# Redesigning a minibinder against an archaeal DUF86 protein

The target was a DUF86 domain-containing protein from Archaea, possibly a single domain of it.

Target sequence: MQESLNNAREELKRVNHMIYVSLKYTRTVDVLINIIGVMIDFYDFVMEALLKQAVEKELIDEKPVSPRERGELIKKLFEDEIINDNIDLYFLLRKLSKSNPEREQEYRRHVTMISYIDNQKELVNIDIISEYYAFQKEFLVYVSSMLLQTENN

Its site was mostly helical, with a hydrophobic patch bordered by acidic side chains and a short strand at one end. The binder had 70 residues and met this surface with two helices joined by a loop.

Starting binder: GLSAEERERRADIRMQIDVLQSFLAIFQRHLEKAKEKMTDEEERDEIVELLEQIIADIKEEIRELEEQLQ

Predicted structure:
């Protein structure tokens, strides 16, 4: 559980570096795609911590194999709006990572990744990916607090 | 009248404002939930401070985009 949260924290440091250093010097859709990949890794570690606690508390026997099953199980077990909104972002990030995006304004401040998810246009630019990062900062603080509280109470 | 290029630029800006307003609404709900649910004062204050900064940054970004429509 704590090892998983430490790994998540390390991935979030990588996200920060890629947004504020790498993307500043190389404004490409490839960098945006790479950031999304690290964001997915962050969520995988946080979800691992949540599911390990659920196994320890005997709420489930073992964690599911597929990412979709893991996300849906977490929503069912915790019934928490902050967790649910982050799991929804996790699902979106995974769909974006598998998309074949269009690329606009590479090497410029307004570099944009454009994907169509479920017939809806999804844009990822520097500002939007910074909001995804804000979600992840909140989530790490929230889950860390929640899991430590259950250990002490 | 506005050119087709200018109308497209304005539409793109409006789309980004709509996305940011959606994020803003979510973070505002999270802020209210943290204030209601969390009992440990230090942990609650940490996440409240983080959320208030996130909300302020989004509001400023929206204002800047709205100025580009003027």
């Amino acid at each position: 559980m704590q090892e998983s949260l430490n790994n998540a924290r390390e991935e979030l440091k990588r996200v920060n570096h890629m947004i504020y250093v790498s993307l500043k010097y190389t404004r490409t859709v490839d960098v945006l795609i790479n950031i999304i990949g690290v964001m997915i890794d962050f969520y995988d570690f946080v979800m691992e911590a949540l599911l390990k606690q659920a196994v320890e508390k005997e709420l489930i026997d073992e964690k599911p194999v597929s990412p979709r099953e893991r996300g849906e199980l977490i929503k069912k077990l915790f019934e928490d709006e902050i967790i649910n909104d982050n799991i929804d972002l996790y699902f979106l990030l995974r769909k974006l990572s598998k998309s074949n995006p269009e690329r606009e304004q590479e090497y410029r401040r307004h570099v944009t990744m454009i994907s169509y998810i479920d017939n809806q246009k999804e844009l990822v630019n520097i500002d939007i990916i910074s909001e995804y990062y804000a979600f992840q900062k909140e989530f790490l603080v929230y889950v860390s607090s929640m899991l430590l509280q259950t250990e002490n109470n | 009248g506005l050119s087709a290029e200018e109308r497209e630029r304005r539409a793109d800006i409006r789309m980004q404002i709509d996305v940011l307003q959606s994020f803003l609404a979510i973070f505002q709900r999270h802020l209210e939930k943290a204030k209601e649910k969390m009992t440990d004062e230090e942990e609650r204050d940490e996440i409240v401070e983080l959320l208030e900064q996130i909300i302020a940054d989004i509001k400023e970004e929206i204002r800047e985009l709205e100025e580009q429509l003027q």

All structures and outcomes here were computed, not measured, by evaluating the interface of each predicted complex. Each variant was made from the best design so far, called the incumbent, and compared with it. Every replacement was in the binder.

## Ile26 to Trp, Lys37 to Met, Ile58 to Arg

This variant ranked far below the starting design, which remained the incumbent. Ile26 had packed against the target's Asp85 and Phe135, Lys37 had grazed its Asp80, and Ile58 had met its Glu131. No reliable pose emerged afterwards. Tryptophan may have been too bulky, but its effect was not isolated.

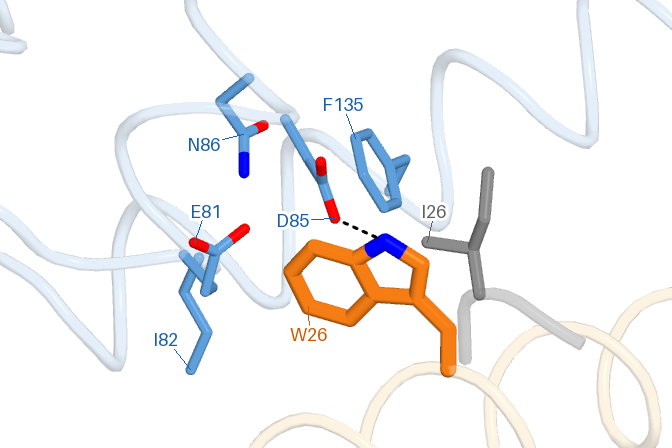
Ile26 to Trp near the target's Asp85 and Phe135, with the old side chain gray, the new one orange and target residues blue. These views use one predicted model apiece and draw its polar contacts as dashes; the discussion ignores those that don't recur across predictions.

## Met38 to Asn, Leu50 to Gln

With these two amides, the modelled interaction became much weaker. Met38, in the loop, had rested on the target's Tyr142, and Leu50, in the second helix, on its Lys137. Losing hydrophobic surface may explain why the binder could no longer be placed with confidence.

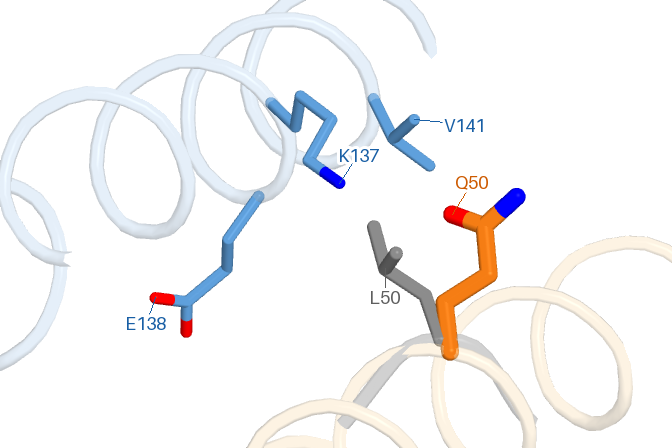
Leu50 to Gln, overlaid on the earlier pose, near the target's Lys137, Glu138 and Val141.

## His30 to Lys, Met38 to Ile, Leu50 to Glu

The ranking fell steeply with this trio, and the pose was uncertain. His30 had hydrogen-bonded to the target's Asp85 and Glu138 while touching its Ile82 and Phe135, an arrangement that flexible lysine might struggle to copy. The other replacements altered the partners of the target's Tyr142 and Lys137.

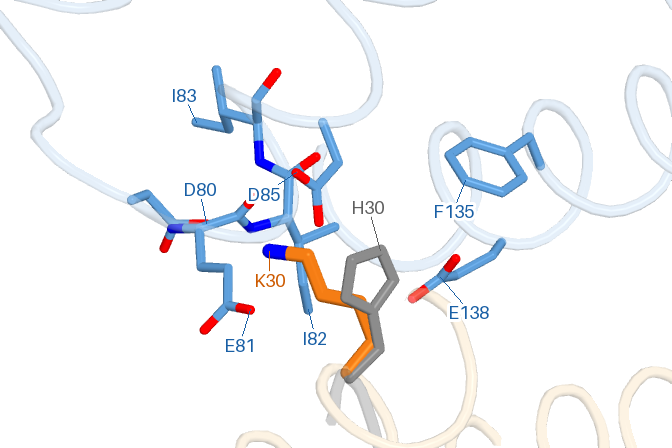
His30 to Lys, overlaid on the earlier pose, near the target's Asp85, Phe135 and Glu138.

## Leu20 to Met, Ile26 to Trp, Glu46 to Gln

Together these ranked far lower and gave no dependable pose. Leu20 had only brushed the target's Glu131, while Glu46 had leaned on its Val141. A second loss involving Trp26 hinted at limited room beside the target's Phe135.

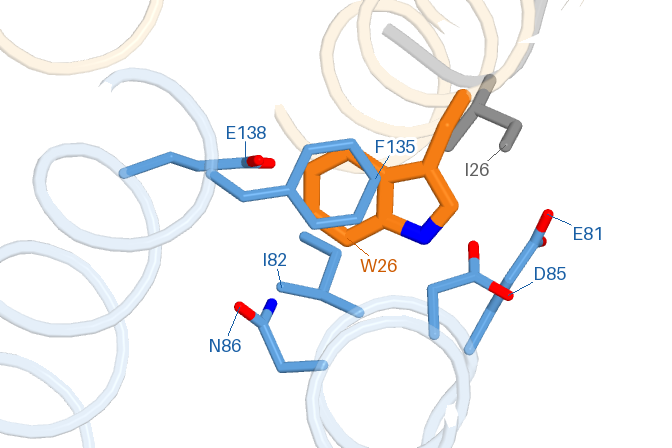
Ile26 to Trp, overlaid on the earlier pose, near the target's Ile82, Asp85 and Phe135.

## Ile26 to Ser, Glu46 to Asp, Ile54 to Val

Shortening all three side chains greatly weakened the modelled interaction. The originals had reached the target's Phe135, Val141 and Ala134, respectively. The smaller residues may have left gaps, though the pose was too uncertain to tell.

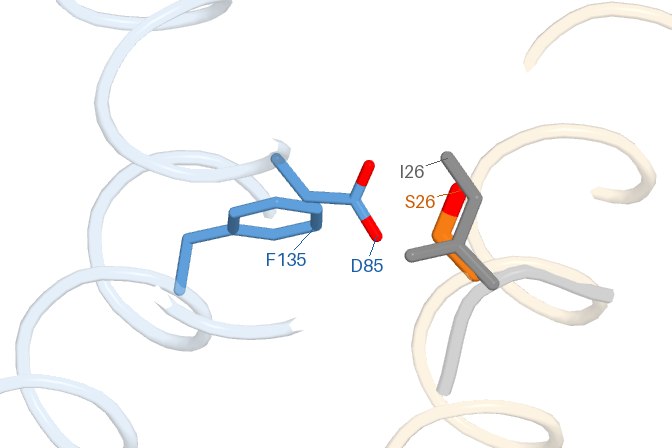
Ile26 to Ser, overlaid on the earlier pose, beside the target's Asp85 and Phe135.

## Met15 to Gln, Lys33 to Ile

This pair in the first helix ranked higher and became the incumbent. Lys33 had hardly reached the target's Glu81, whereas Ile33 packed against its Glu81 and Ile82. Gln15 gave up methionine's contact with the target's Leu123 and found no steady partner. The added hydrophobic packing plausibly outweighed that loss.

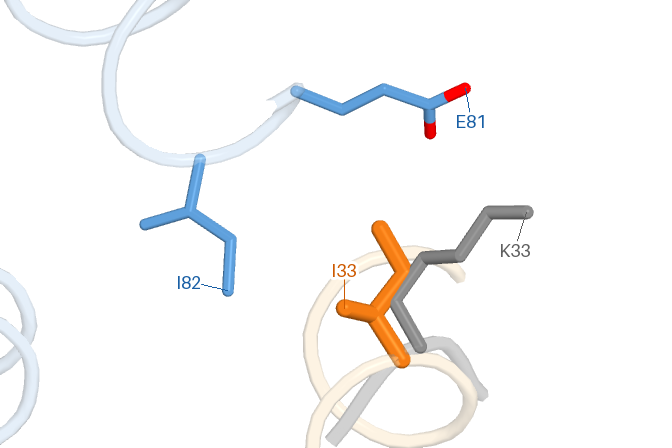
Lys33 to Ile beside the target's Glu81 and Ile82.

## Leu20 to Asn, Arg29 to Asn, Ile47 to Arg

A far weaker modelled interaction followed these replacements, with no trustworthy pose. Leu20 had touched the target's Glu131, Arg29 had formed salt bridges with its Glu81 and Asp85, and Ile47 had covered its Val141 and Tyr142. Removing a positive charge near acids and adding one against a hydrophobic surface could both have hurt.

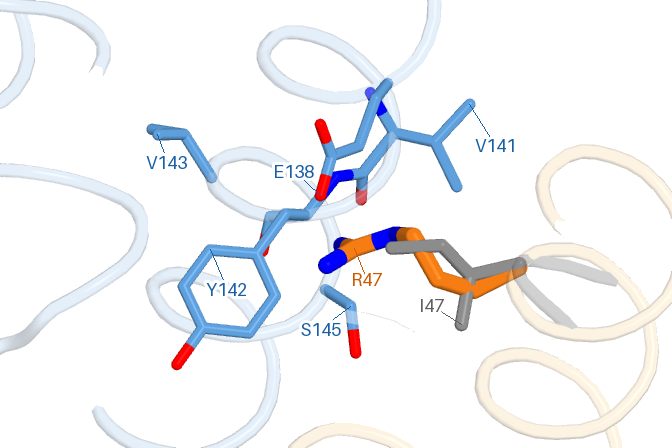
Ile47 to Arg, overlaid on the earlier pose, near the target's Val141 and Tyr142.

## His30 to Ile, Leu51 to Tyr, Ile54 to Leu

This combination ranked far lower, and its placement was unresolved. Isoleucine could not supply histidine's hydrogen bonds to the target's Asp85 and Glu138. Leu51 had also met that glutamate, so tyrosine may have crowded it, while Leu54 changed the shape facing the target's Ala134.

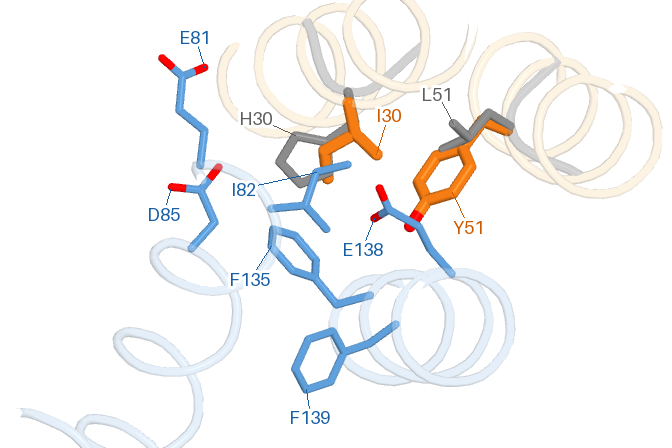
His30 to Ile and Leu51 to Tyr, overlaid on the earlier pose, near the target's Asp85, Phe135 and Glu138.

## Glu43 to Lys, Leu50 to His, Ile54 to Val

The modelled interaction grew stronger, and all three replacements were carried forward. Lys43 lost glutamate's hydrogen bond to the target's Ser145 but lay along its Val141, Ser144 and Ser145. His50 kept leucine's contact with the target's Lys137, added packing on its Ala134 and Glu138, and hydrogen-bonded to the Ala134 backbone. Val54 still touched that alanine.

Elsewhere, the target's Lys121 gained a salt bridge from the binder's Asp12 and a backbone hydrogen bond from the binder's Gln15. Broader contact and less negative charge near an acidic site may both have helped.

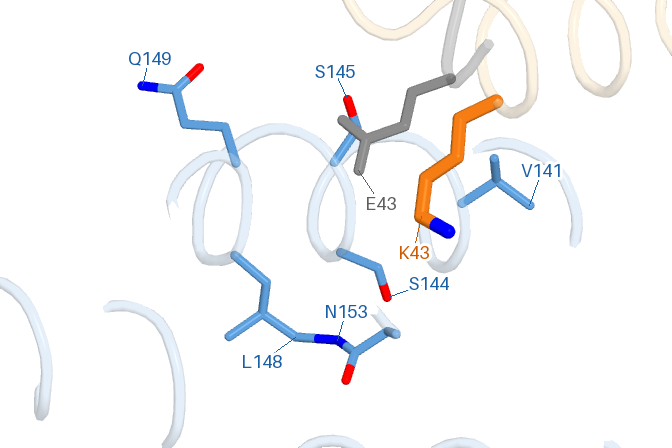
Glu43 to Lys near the target's Val141, Ser144 and Ser145.

## Phe27 to Leu, Ile33 to Val, Leu51 to Val

Trimming these hydrophobic residues sent the ranking sharply lower. Phe27 had packed against the target's Ala134 and Phe135, Ile33 against its Glu81 and Ile82, and Leu51 against its Glu138. None of the smaller residues held a steady contact. The pose shifted, and the binder's Phe23 and Arg29 lost the target's Phe135 and Glu81, respectively, suggesting that the missing bulk had helped seat the helices.

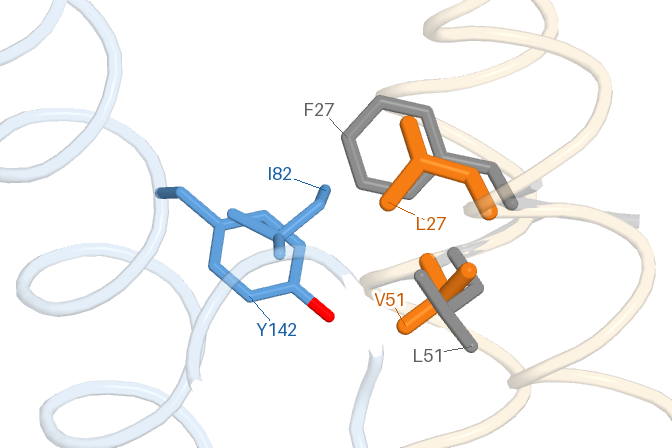
Phe27 to Leu and Leu51 to Val, with the old binder overlaid on the new pose and the target's Ile82 and Tyr142 drawn.

## Gln15 to Met, His50 to Leu

Restoring these two starting residues left the ranking essentially level, so the incumbent stayed. Met15 traded a backbone hydrogen bond for packing on the target's Lys121 and Leu123. Leu50 lost the target's Ala134 but kept its Lys137 and Glu138. Packing may have compensated for the lost hydrogen bonds, or the earlier gains may have come mainly from the accompanying replacements.

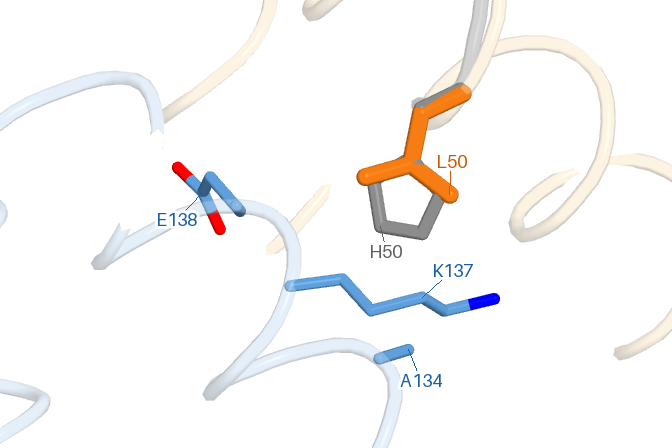
His50 to Leu beside the target's Ala134, Lys137 and Glu138.

## Asp12 to Trp, Met38 to Asn

This pair made the modelled interaction far weaker. Trp12 lost aspartate's salt bridge to the target's Lys121 and only skimmed its Thr112, Leu123 and Asn125. Asn38 left the target's Tyr142 for a faint contact with its Gln149. The binder's Lys37 picked up the tyrosine, apparently without making up the difference.

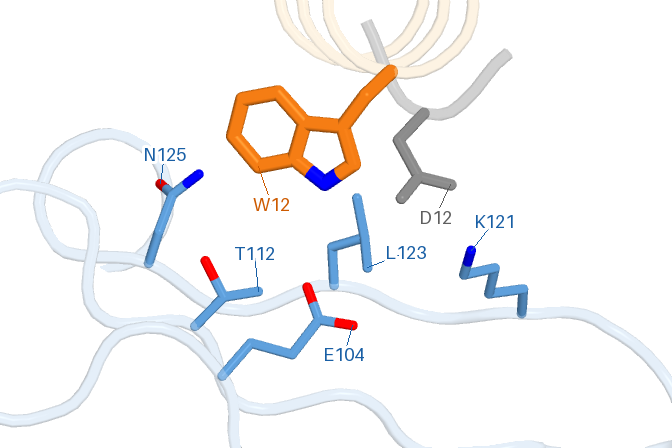
Asp12 to Trp near the target's Thr112, Lys121, Leu123 and Asn125.

## Ile33 to Glu, Lys43 to Glu, Ile47 to Val

The resulting variant ranked lower and adopted a different pose. Neither glutamate found a steady partner, where Ile33 had met the target's Glu81 and Ile82 and Lys43 the patch around its Ser144. Position 47 moved from the target's Val141 and Tyr142 to its Tyr107. Repulsion from the acidic site may have encouraged the move.

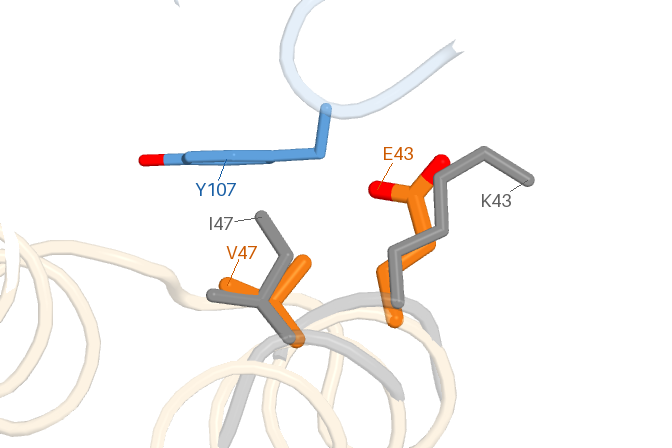
Lys43 to Glu and Ile47 to Val, with the old binder overlaid on the new pose and the target's Tyr107 drawn.

## Gln15 to Met, Arg29 to Glu, His30 to Asp

These replacements weakened the modelled interaction severely, leaving no credible pose. Met15 had been tolerated before, so suspicion fell on the new acids. They replaced Arg29's salt bridge to the target's Glu81 and His30's hydrogen bonds to its Asp85 and Glu138 with likely repulsion.

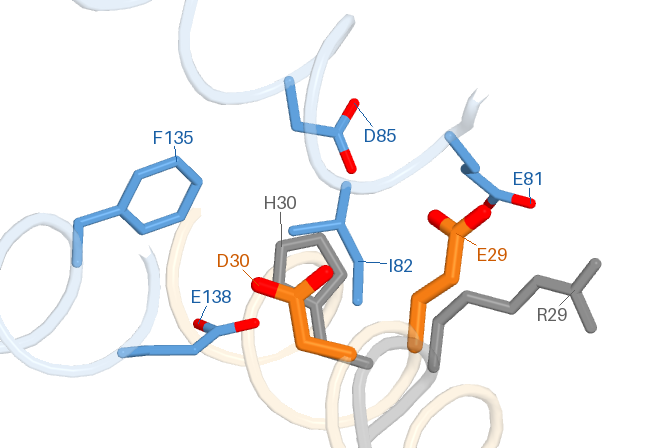
His30 to Asp and Arg29 to Glu, overlaid on the earlier pose, near the target's Glu81, Asp85 and Glu138.

## Asp12 to Leu, Phe27 to Ile

With both changes, the design ranked far below the incumbent. Leu12 could not form the salt bridge to the target's Lys121 and barely reached its Leu123. Ile27 held the target's Phe135 but lost its Ala134. Either loss could have mattered, as could the binder's Lys43 parting from the target's Val141 and Ser144.

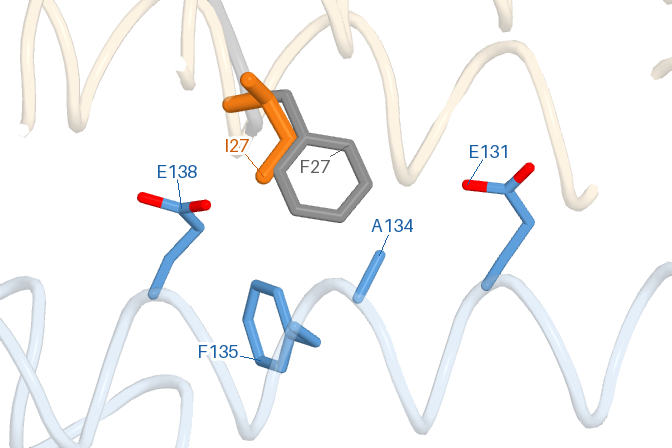
Phe27 to Ile near the target's Ala134 and Phe135.

## Glu8 to Met, Arg29 to His

The modelled interaction was about as strong as before, and neither replacement was kept. Met8 dropped glutamate's salt bridge to the target's Lys121 and made no lasting contact. His29 still packed against the target's Glu81, with a hydrogen bond replacing arginine's salt bridge. New packing between the binder's Val19 and the target's Ile128 may have offset any cost.

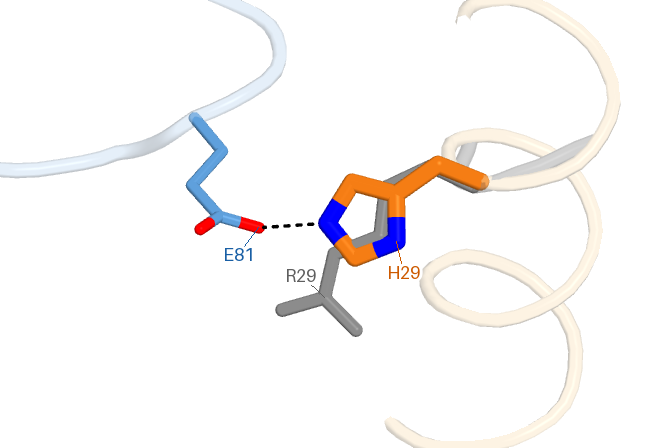
Arg29 to His beside the target's Glu81.

## The best design and what the target favored

The best design came from Glu43 to Lys, Leu50 to His and Ile54 to Val, added to Met15 to Gln and Lys33 to Ile. It ranked far above the start, with a confidently predicted interface.

Final binder: GLSAEERERRADIRQQIDVLQSFLAIFQRHLEIAKEKMTDEEKRDEIVEHLEQVIADIKEEIRELEEQLQ

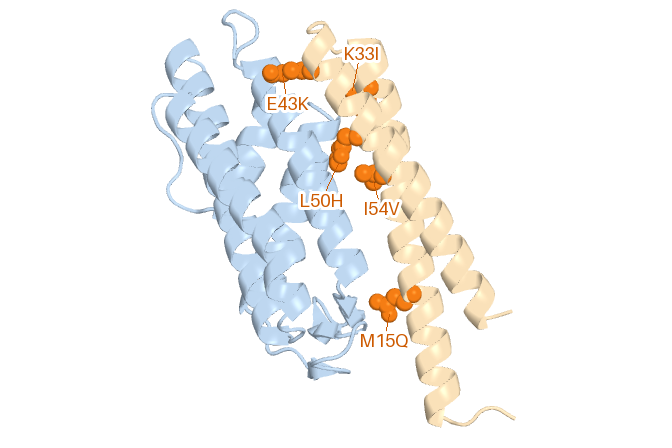
The final complex, with the target pale blue, the binder pale orange and side chains that differ from the start as orange spheres.

The predictions favored a hydrophobic center, with the binder's Phe23, Ile26 and Phe27 gathered around the target's Phe135. Beside it, they favored His30 bridging the target's Asp85 and Glu138, a positive or hydrogen-bonding residue at binder position 29, and Ile33 against the target's Ile82. At one end, the binder's Met38, Lys43 and Ile47 covered the target's Val141 to Ser145 region. At the other, its acidic Asp12 paired with the target's Lys121. Binder positions 8, 15 and 50 appeared to tolerate both polar and hydrophobic side chains.

Because replacements always came in groups, these preferences remained inferences. The predictions disfavored variants that put acids at binder positions 29, 30 or 33, swapped Ile26 for something much larger or smaller, trimmed several packing residues at once, or gave up Asp12, Phe27, His30 or Met38.